# Side-chain changes in a minibinder against a Micrococcaceae carbonic anhydrase

The starting design is a helical minibinder of 77 residues, for which modelling finds no well-defined position on the target, a carbonic anhydrase from Micrococcaceae. All structures and binding effects described here are computed estimates that have yet to be tested by experiment.

Target sequence: MSETRTLSPDEALKTLLDGAERARAGRPERPRTSVDHRTVLAGGQHPIAAVLGCSDSRVPMEFAFDAGYGDLFAVRTAGHTLGETVVGSVEFAVAELEVPLVLVLGHTSCGAVTAADHTLSTGDTPGGSVASLVERILPSVIAARNAGHTSVDEAVSVHTARTVERLREASTVLAEAEEAGRLKIVGAVYDLATGAVHVVL

Starting design: GVHGMTDEEVLQLIEDTLKEMEDRGIDDSDYVDLRYFRDEFVDYMENATDSAEDQKRKNILLFFIQRFLNVVLKKLQ

Each design is made from the incumbent, meaning the best design up to that point, and is compared with it. All changes are in the binder.

## Design 1: F to N at position 63

If the binder is given F to N at position 63, it will likely bind the target worse. The change replaces an aromatic ring in the binder's third helix with a small polar amide. Neither version can be placed reliably on the target, so contacts cannot explain the result. The starting design remains the incumbent.

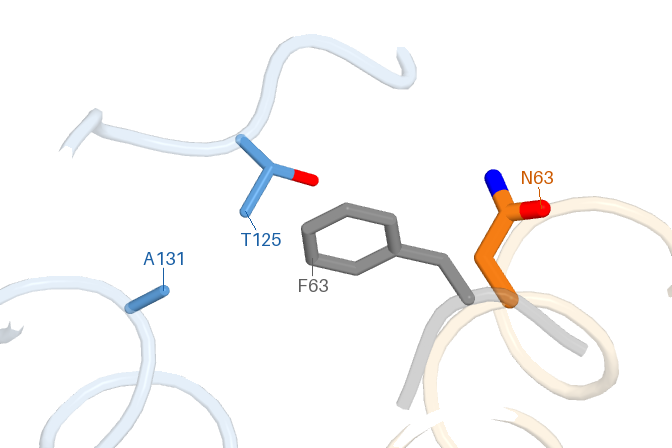
F to N at binder position 63, with the old side chain in gray, the new one in orange, and target residues T125 and A131 in blue. Throughout, dashed lines are the polar contacts of just the one model drawn; the text counts only contacts that most of the models share.

## Design 2: D to Q at position 27 and Y to D at position 36

The variant with D to Q at position 27 and Y to D at position 36 is predicted to bind more tightly than the incumbent. The binder now takes up a defined position. In its second helix, D36 forms salt bridges with target R162 and R166 and rests against target P139 and R166. Binder Q27, in the preceding loop, only grazes target E169 and A170.

A carboxylate is a natural partner for neighbouring arginines, and removing a negative charge near target E169 may also help, but the effects of the two changes cannot be separated. Both are carried forward.

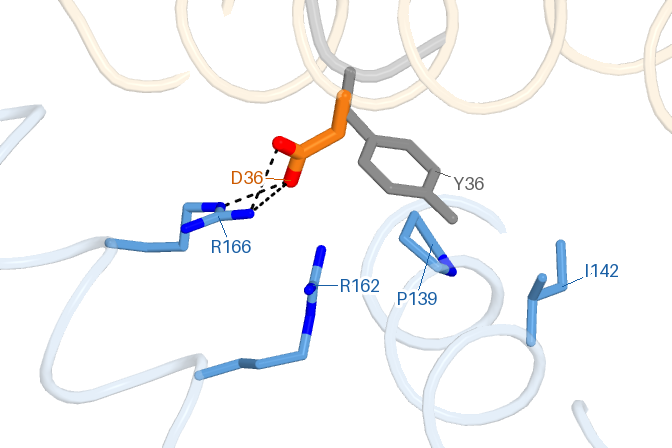
Y to D at binder position 36, with target P139, I142, R162 and R166.

## Design 3: D to K at position 33 and R to Q at position 67

With D to K at position 33 and R to Q at position 67, the modelled interaction is greatly weakened. In the incumbent, D33 of the second helix pairs with target R136, while R67 of the third helix pairs with target E135 and lies against target A131. The variant no longer has a dependable placement.

Lysine would bring a positive charge toward target R136, and glutamine cannot balance the charge of target E135. Either or both could account for the loss, and neither change is kept.

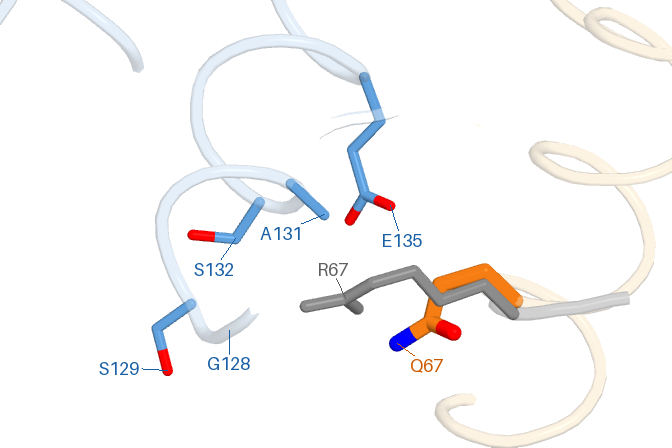
R to Q at binder position 67, with the variant laid onto the incumbent's pose beside target G128, S129, A131, S132 and E135.

## Design 4: F to Y at position 37

Given F to Y at position 37, the binder is expected to bind the target better. Binder F37, in the second helix, lies against target E135, L138 and P139. Tyrosine keeps these contacts and adds a hydrogen bond to the backbone of target E135. Elsewhere, binder R57 comes into contact with target L120.

The hydroxyl probably anchors a ring that already fits, adding a polar interaction without sacrificing packing. Y37 is carried forward.

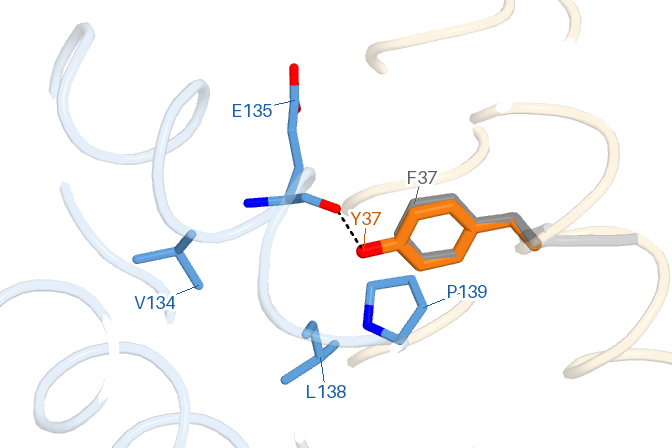
F to Y at binder position 37, with target V134, E135, L138 and P139.

## Design 5: I to Q at position 60

The variant with I to Q at position 60 is predicted to bind far less tightly than the incumbent. Binder I60, in the third helix, sits against target T119, L120 and G123, where a helix gives way to a loop. Glutamine still meets target L120 and G123 and forms hydrogen bonds to the backbone of T119 and L120. Among other shifts, binder R57 leaves target L120, and binder D33 gains a salt bridge to target R166.

The new hydrogen bonds probably fail to repay the cost of taking an amide out of water, at a site that suits a nonpolar group. I60 is retained.

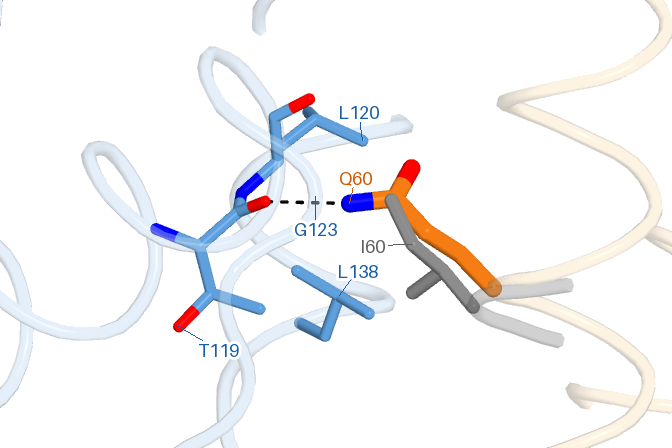
I to Q at binder position 60, with target T119, L120, G123 and L138.

## Design 6: Y to L at position 37

With Y to L at position 37, the computed interaction is much weaker. Leucine only brushes target P139, giving up the tyrosine's backbone hydrogen bond and its packing against target E135 and L138. Binder R57 also loses target L120, and a new salt bridge from binder K75 to target E84 does not compensate.

Hydrophobicity alone seems insufficient here, since the shorter, branched leucine fails to cover a surface that both aromatic residues reach. Y37 stays.

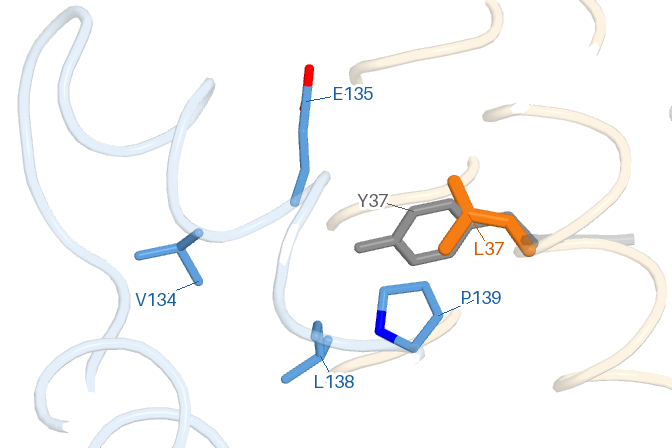
Y to L at binder position 37, with target V134, E135, L138 and P139.

## Design 7: E to Q at position 22 and V to D at position 32

If the binder receives E to Q at position 22 and V to D at position 32, it is expected to bind far worse. Position 22, in the first helix, makes no lasting contact with the target in either form. Binder V32, in the second helix, nestles against target R166, E169 and A170. Aspartate keeps the packing only with R166 and brings its charge close to that of E169. Binder D33 gains a salt bridge to target R166, while binder R57 loses target L120.

Lost packing and repulsion at position 32 are the likelier explanation, although that change is not tested alone. Both changes are dropped.

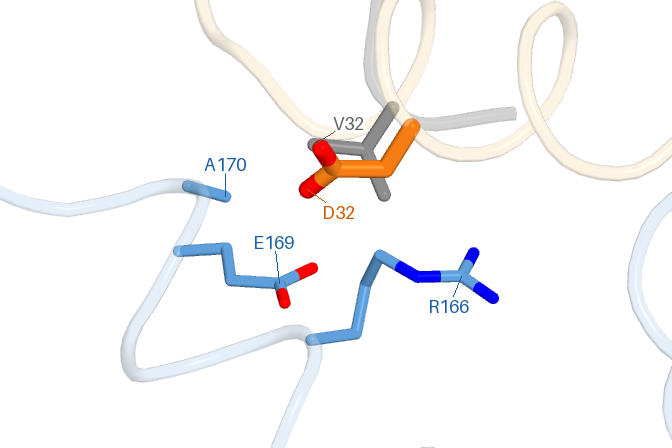
V to D at binder position 32, with target R166, E169 and A170.

## Design 8: R to Q at position 35

The variant with R to Q at position 35 is predicted to bind less tightly than the incumbent. Binder R35, in the second helix, has mixed surroundings: it forms a salt bridge with target E169 but lies near the positive charge of target R166. Glutamine engages neither. The result suggests that the salt bridge is worth more than the repulsion costs, and R35 is kept.

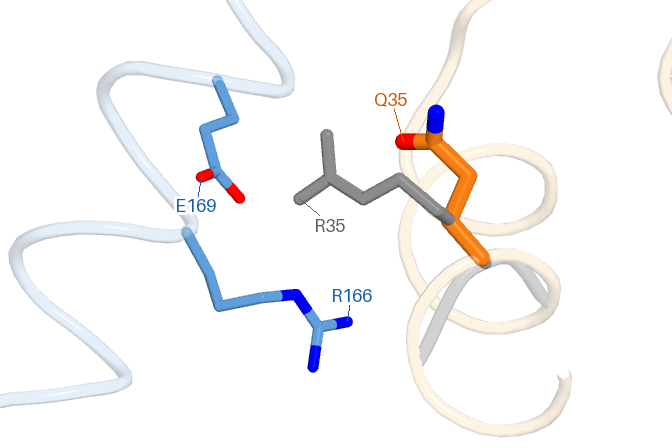
R to Q at binder position 35, with target R166 and E169.

## Design 9: R to V at position 35

With R to V at position 35, the modelled interaction is weakened. Valine is short and uncharged, and it makes no stable contact to replace the salt bridge with target E169. Binder D33 picks up a salt bridge to target R166, and binder R57 parts from target L120. As with glutamine, the missing charge pair is a plausible cause. The incumbent is unchanged.

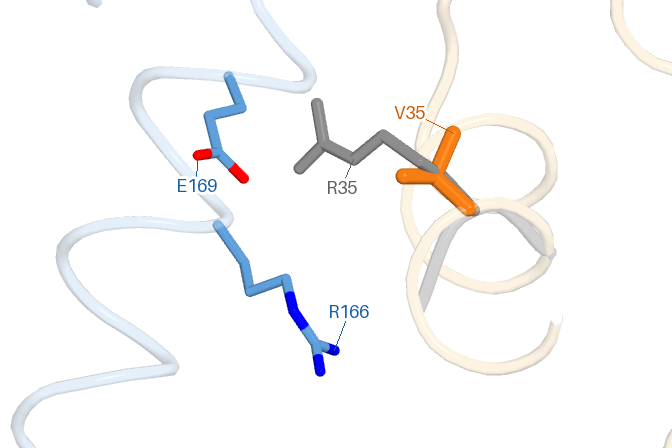
R to V at binder position 35, with target R166 and E169.

## Design 10: D to Y at position 33

Given D to Y at position 33, the binder is expected to bind the target better. The aspartate's salt bridge with target R136 gives way to packing of the tyrosine against target L82 and R136. Binder D36 also gains packing against target R166, and binder F64 against target T125.

An aromatic ring can lie along an arginine while covering a nearby leucine, which may be worth more than a charge pair that competes with water. The aspartate is thus dispensable in the model, and Y33 is carried forward.

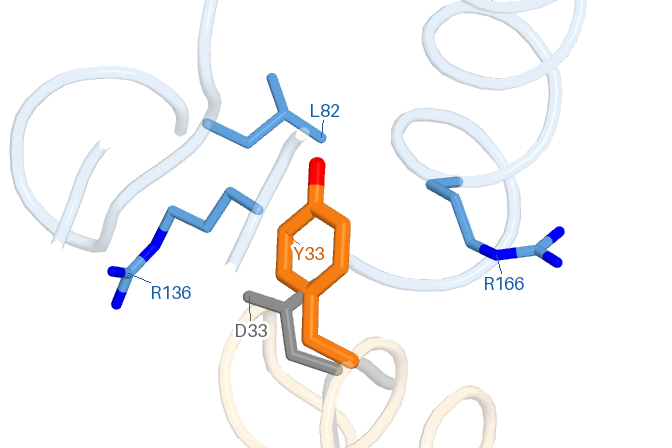
D to Y at binder position 33, with target L82, R136 and R166.

## Design 11: R to K at position 35

The variant with R to K at position 35 is predicted to bind less tightly than the incumbent. Lysine keeps the positive charge, yet the salt bridge with target E169 dwindles to a glancing contact. Binder D36 loses packing against target R166, although binder Y33 gains contact with that residue and a hydrogen bond to the backbone of target L82, and binder E40 meets target P139.

Taken with the glutamine and valine results, this suggests that arginine's reach and broad guanidinium group matter as well as its charge. R35 remains.

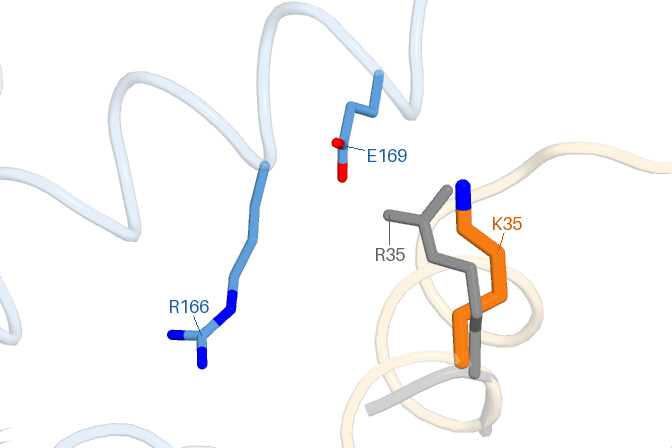
R to K at binder position 35, with target R166 and E169.

## Design 12: D to K at position 30

With D to K at position 30, the computed interaction is about as strong as before. Binder D30, near the start of the second helix, forms a salt bridge with target R136, whereas lysine forms one with target E84. With partners of both signs in reach, reversing the charge apparently trades one pairing for another of similar value. The incumbent keeps D30.

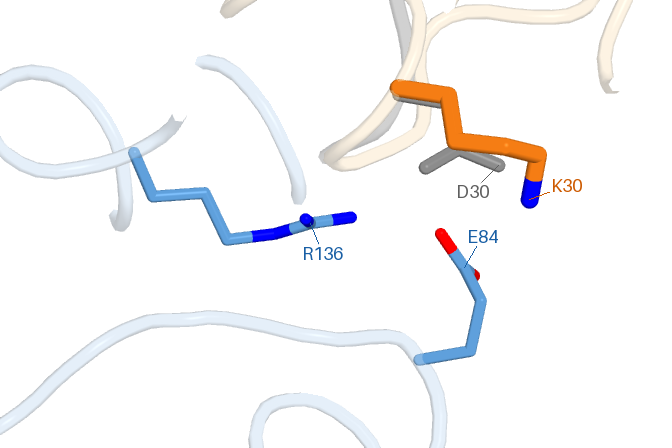
D to K at binder position 30, with target E84 and R136.

## Design 13: F to N at position 64

If the binder is given F to N at position 64, it is expected to bind far worse. Binder F64, in the third helix, spans a patch formed by target T119, T125, V134, E135 and L138. Asparagine reaches only L138. Binder S29 and D36 lose packing against target G83 and R166, respectively, and added contacts from binder Y33 and E40 do not make up the difference.

The ring appears to be a central hydrophobic anchor that a small polar side chain cannot replace. F64 is retained.

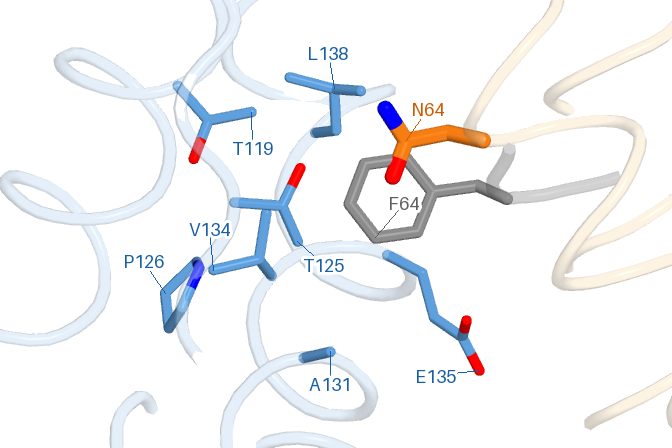
F to N at binder position 64, with target residues including T119, T125, V134, E135 and L138.

## Design 14: E to L at position 40 and R to L at position 57

The variant with E to L at position 40 and R to L at position 57 is predicted to bind more tightly than the incumbent. In the binder's second helix, E40 touches target I142, whereas L40 covers both P139 and I142. In its third helix, R57 rests on target L120, whereas L57 only skims L120 and I142. Binder Y33 gains contact with target R166.

Leucine plausibly suits the nonpolar proline and isoleucine better than glutamate does, but neither change can be credited alone. Both are carried forward.

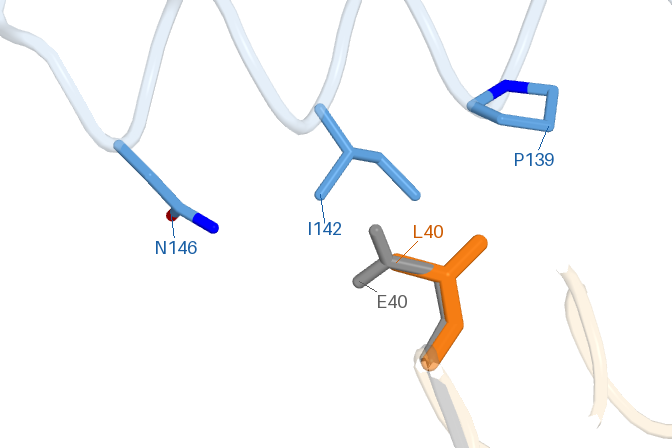
E to L at binder position 40, with target P139, I142 and N146.

## Design 15: D to M at position 30

With D to M at position 30, the modelled strength of the interaction is essentially preserved. The salt bridge to target R136 becomes a faint contact. Binder Q27 loses its hydrogen bond to the backbone of target E169, and binder S29 and F68 lose contact with target G83 and R136, respectively. The contacts do not explain why these losses cost so little, but position 30 again appears tolerant. The change is not adopted.

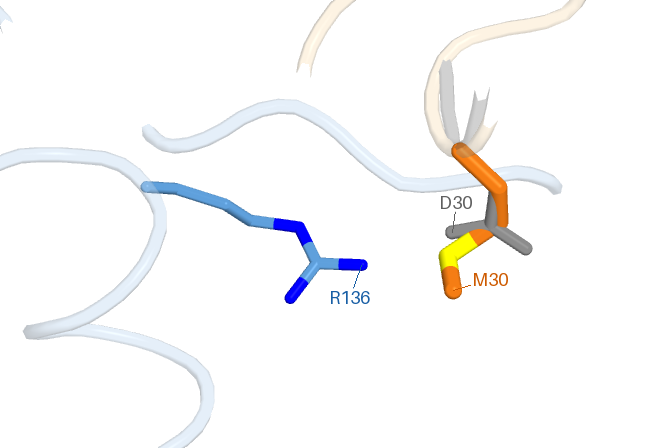
D to M at binder position 30, with target R136.

## Design 16: I to V at position 60

Given I to V at position 60, the binder is expected to bind about as well as the incumbent. Valine, one carbon smaller, keeps contact with target G123 but not with T119 or L120. Elsewhere, binder D28 settles against target E84, and binder S29 forms hydrogen bonds to the same residue.

These gains may offset the lost packing. The contrast with glutamine also suggests that nonpolar character matters more here than exact size. The incumbent keeps I60.

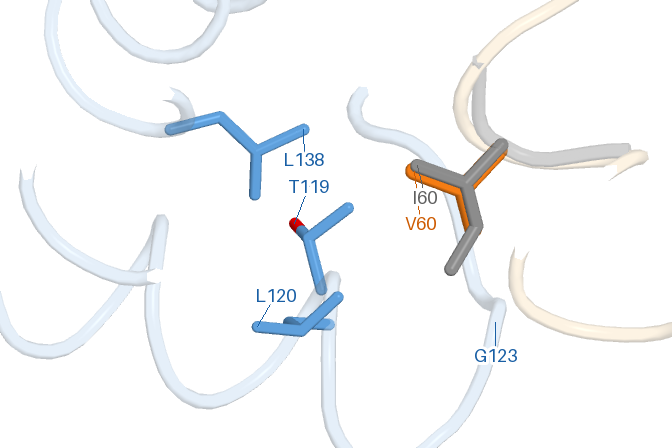
I to V at binder position 60, with target T119, L120, G123 and L138.

## The final design and what the predictions favor

Design 14 ranks highest in the series and is predicted to bind far better than the starting design, with a confidently modelled interface. It carries D to Q at position 27, D to Y at position 33, Y to D at position 36, F to Y at position 37, E to L at position 40 and R to L at position 57.

Final design: GVHGMTDEEVLQLIEDTLKEMEDRGIQDSDYVYLRDYRDLFVDYMENATDSAEDQKLKNILLFFIQRFLNVVLKKLQ

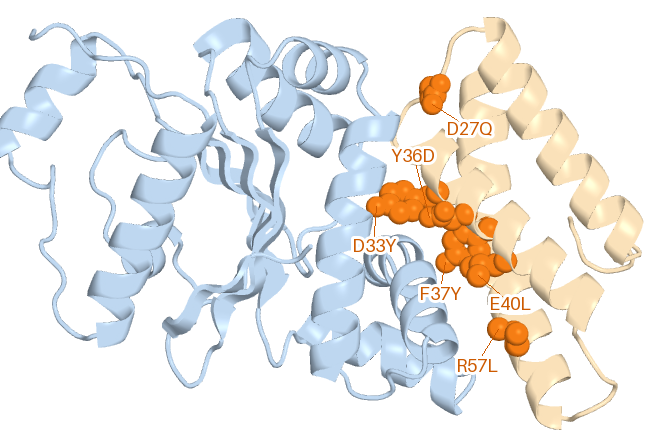
The whole final complex, with the target in pale blue, the binder in pale orange, and side chains that differ from the start as orange spheres.

The predictions favor a binder whose second and third helices present aromatic and aliphatic side chains to the target. Binder F64 covers the patch around target V134 and L138, binder Y37 combines packing with a hydrogen bond to the backbone of target E135, and binder Y33 lies against target L82, R136 and R166. Position 60 accepts isoleucine or valine. Nonpolar residues also appear suitable at positions 32 and 40, although that evidence comes from paired changes.

Around this packing, the favored charges complement those of the target. Arginine at position 35, facing target E169, outranks every replacement tried. Binder D36 pairs with target R162 and R166, and binder R67 with target E135, though neither is tested alone. Position 30 tolerates acidic, basic and nonpolar side chains.

The predictions disfavor polar amides at binder positions 60, 63 and 64, and leucine in place of the ring at position 37. Less certainly, they argue against an acid at position 32, beside target E169, and a lysine at position 33, beside target R136. An added hydrogen bond appears useful when the side chain keeps its nonpolar fit, as with tyrosine at position 37, and a poor trade when it replaces that fit, as with glutamine at position 60.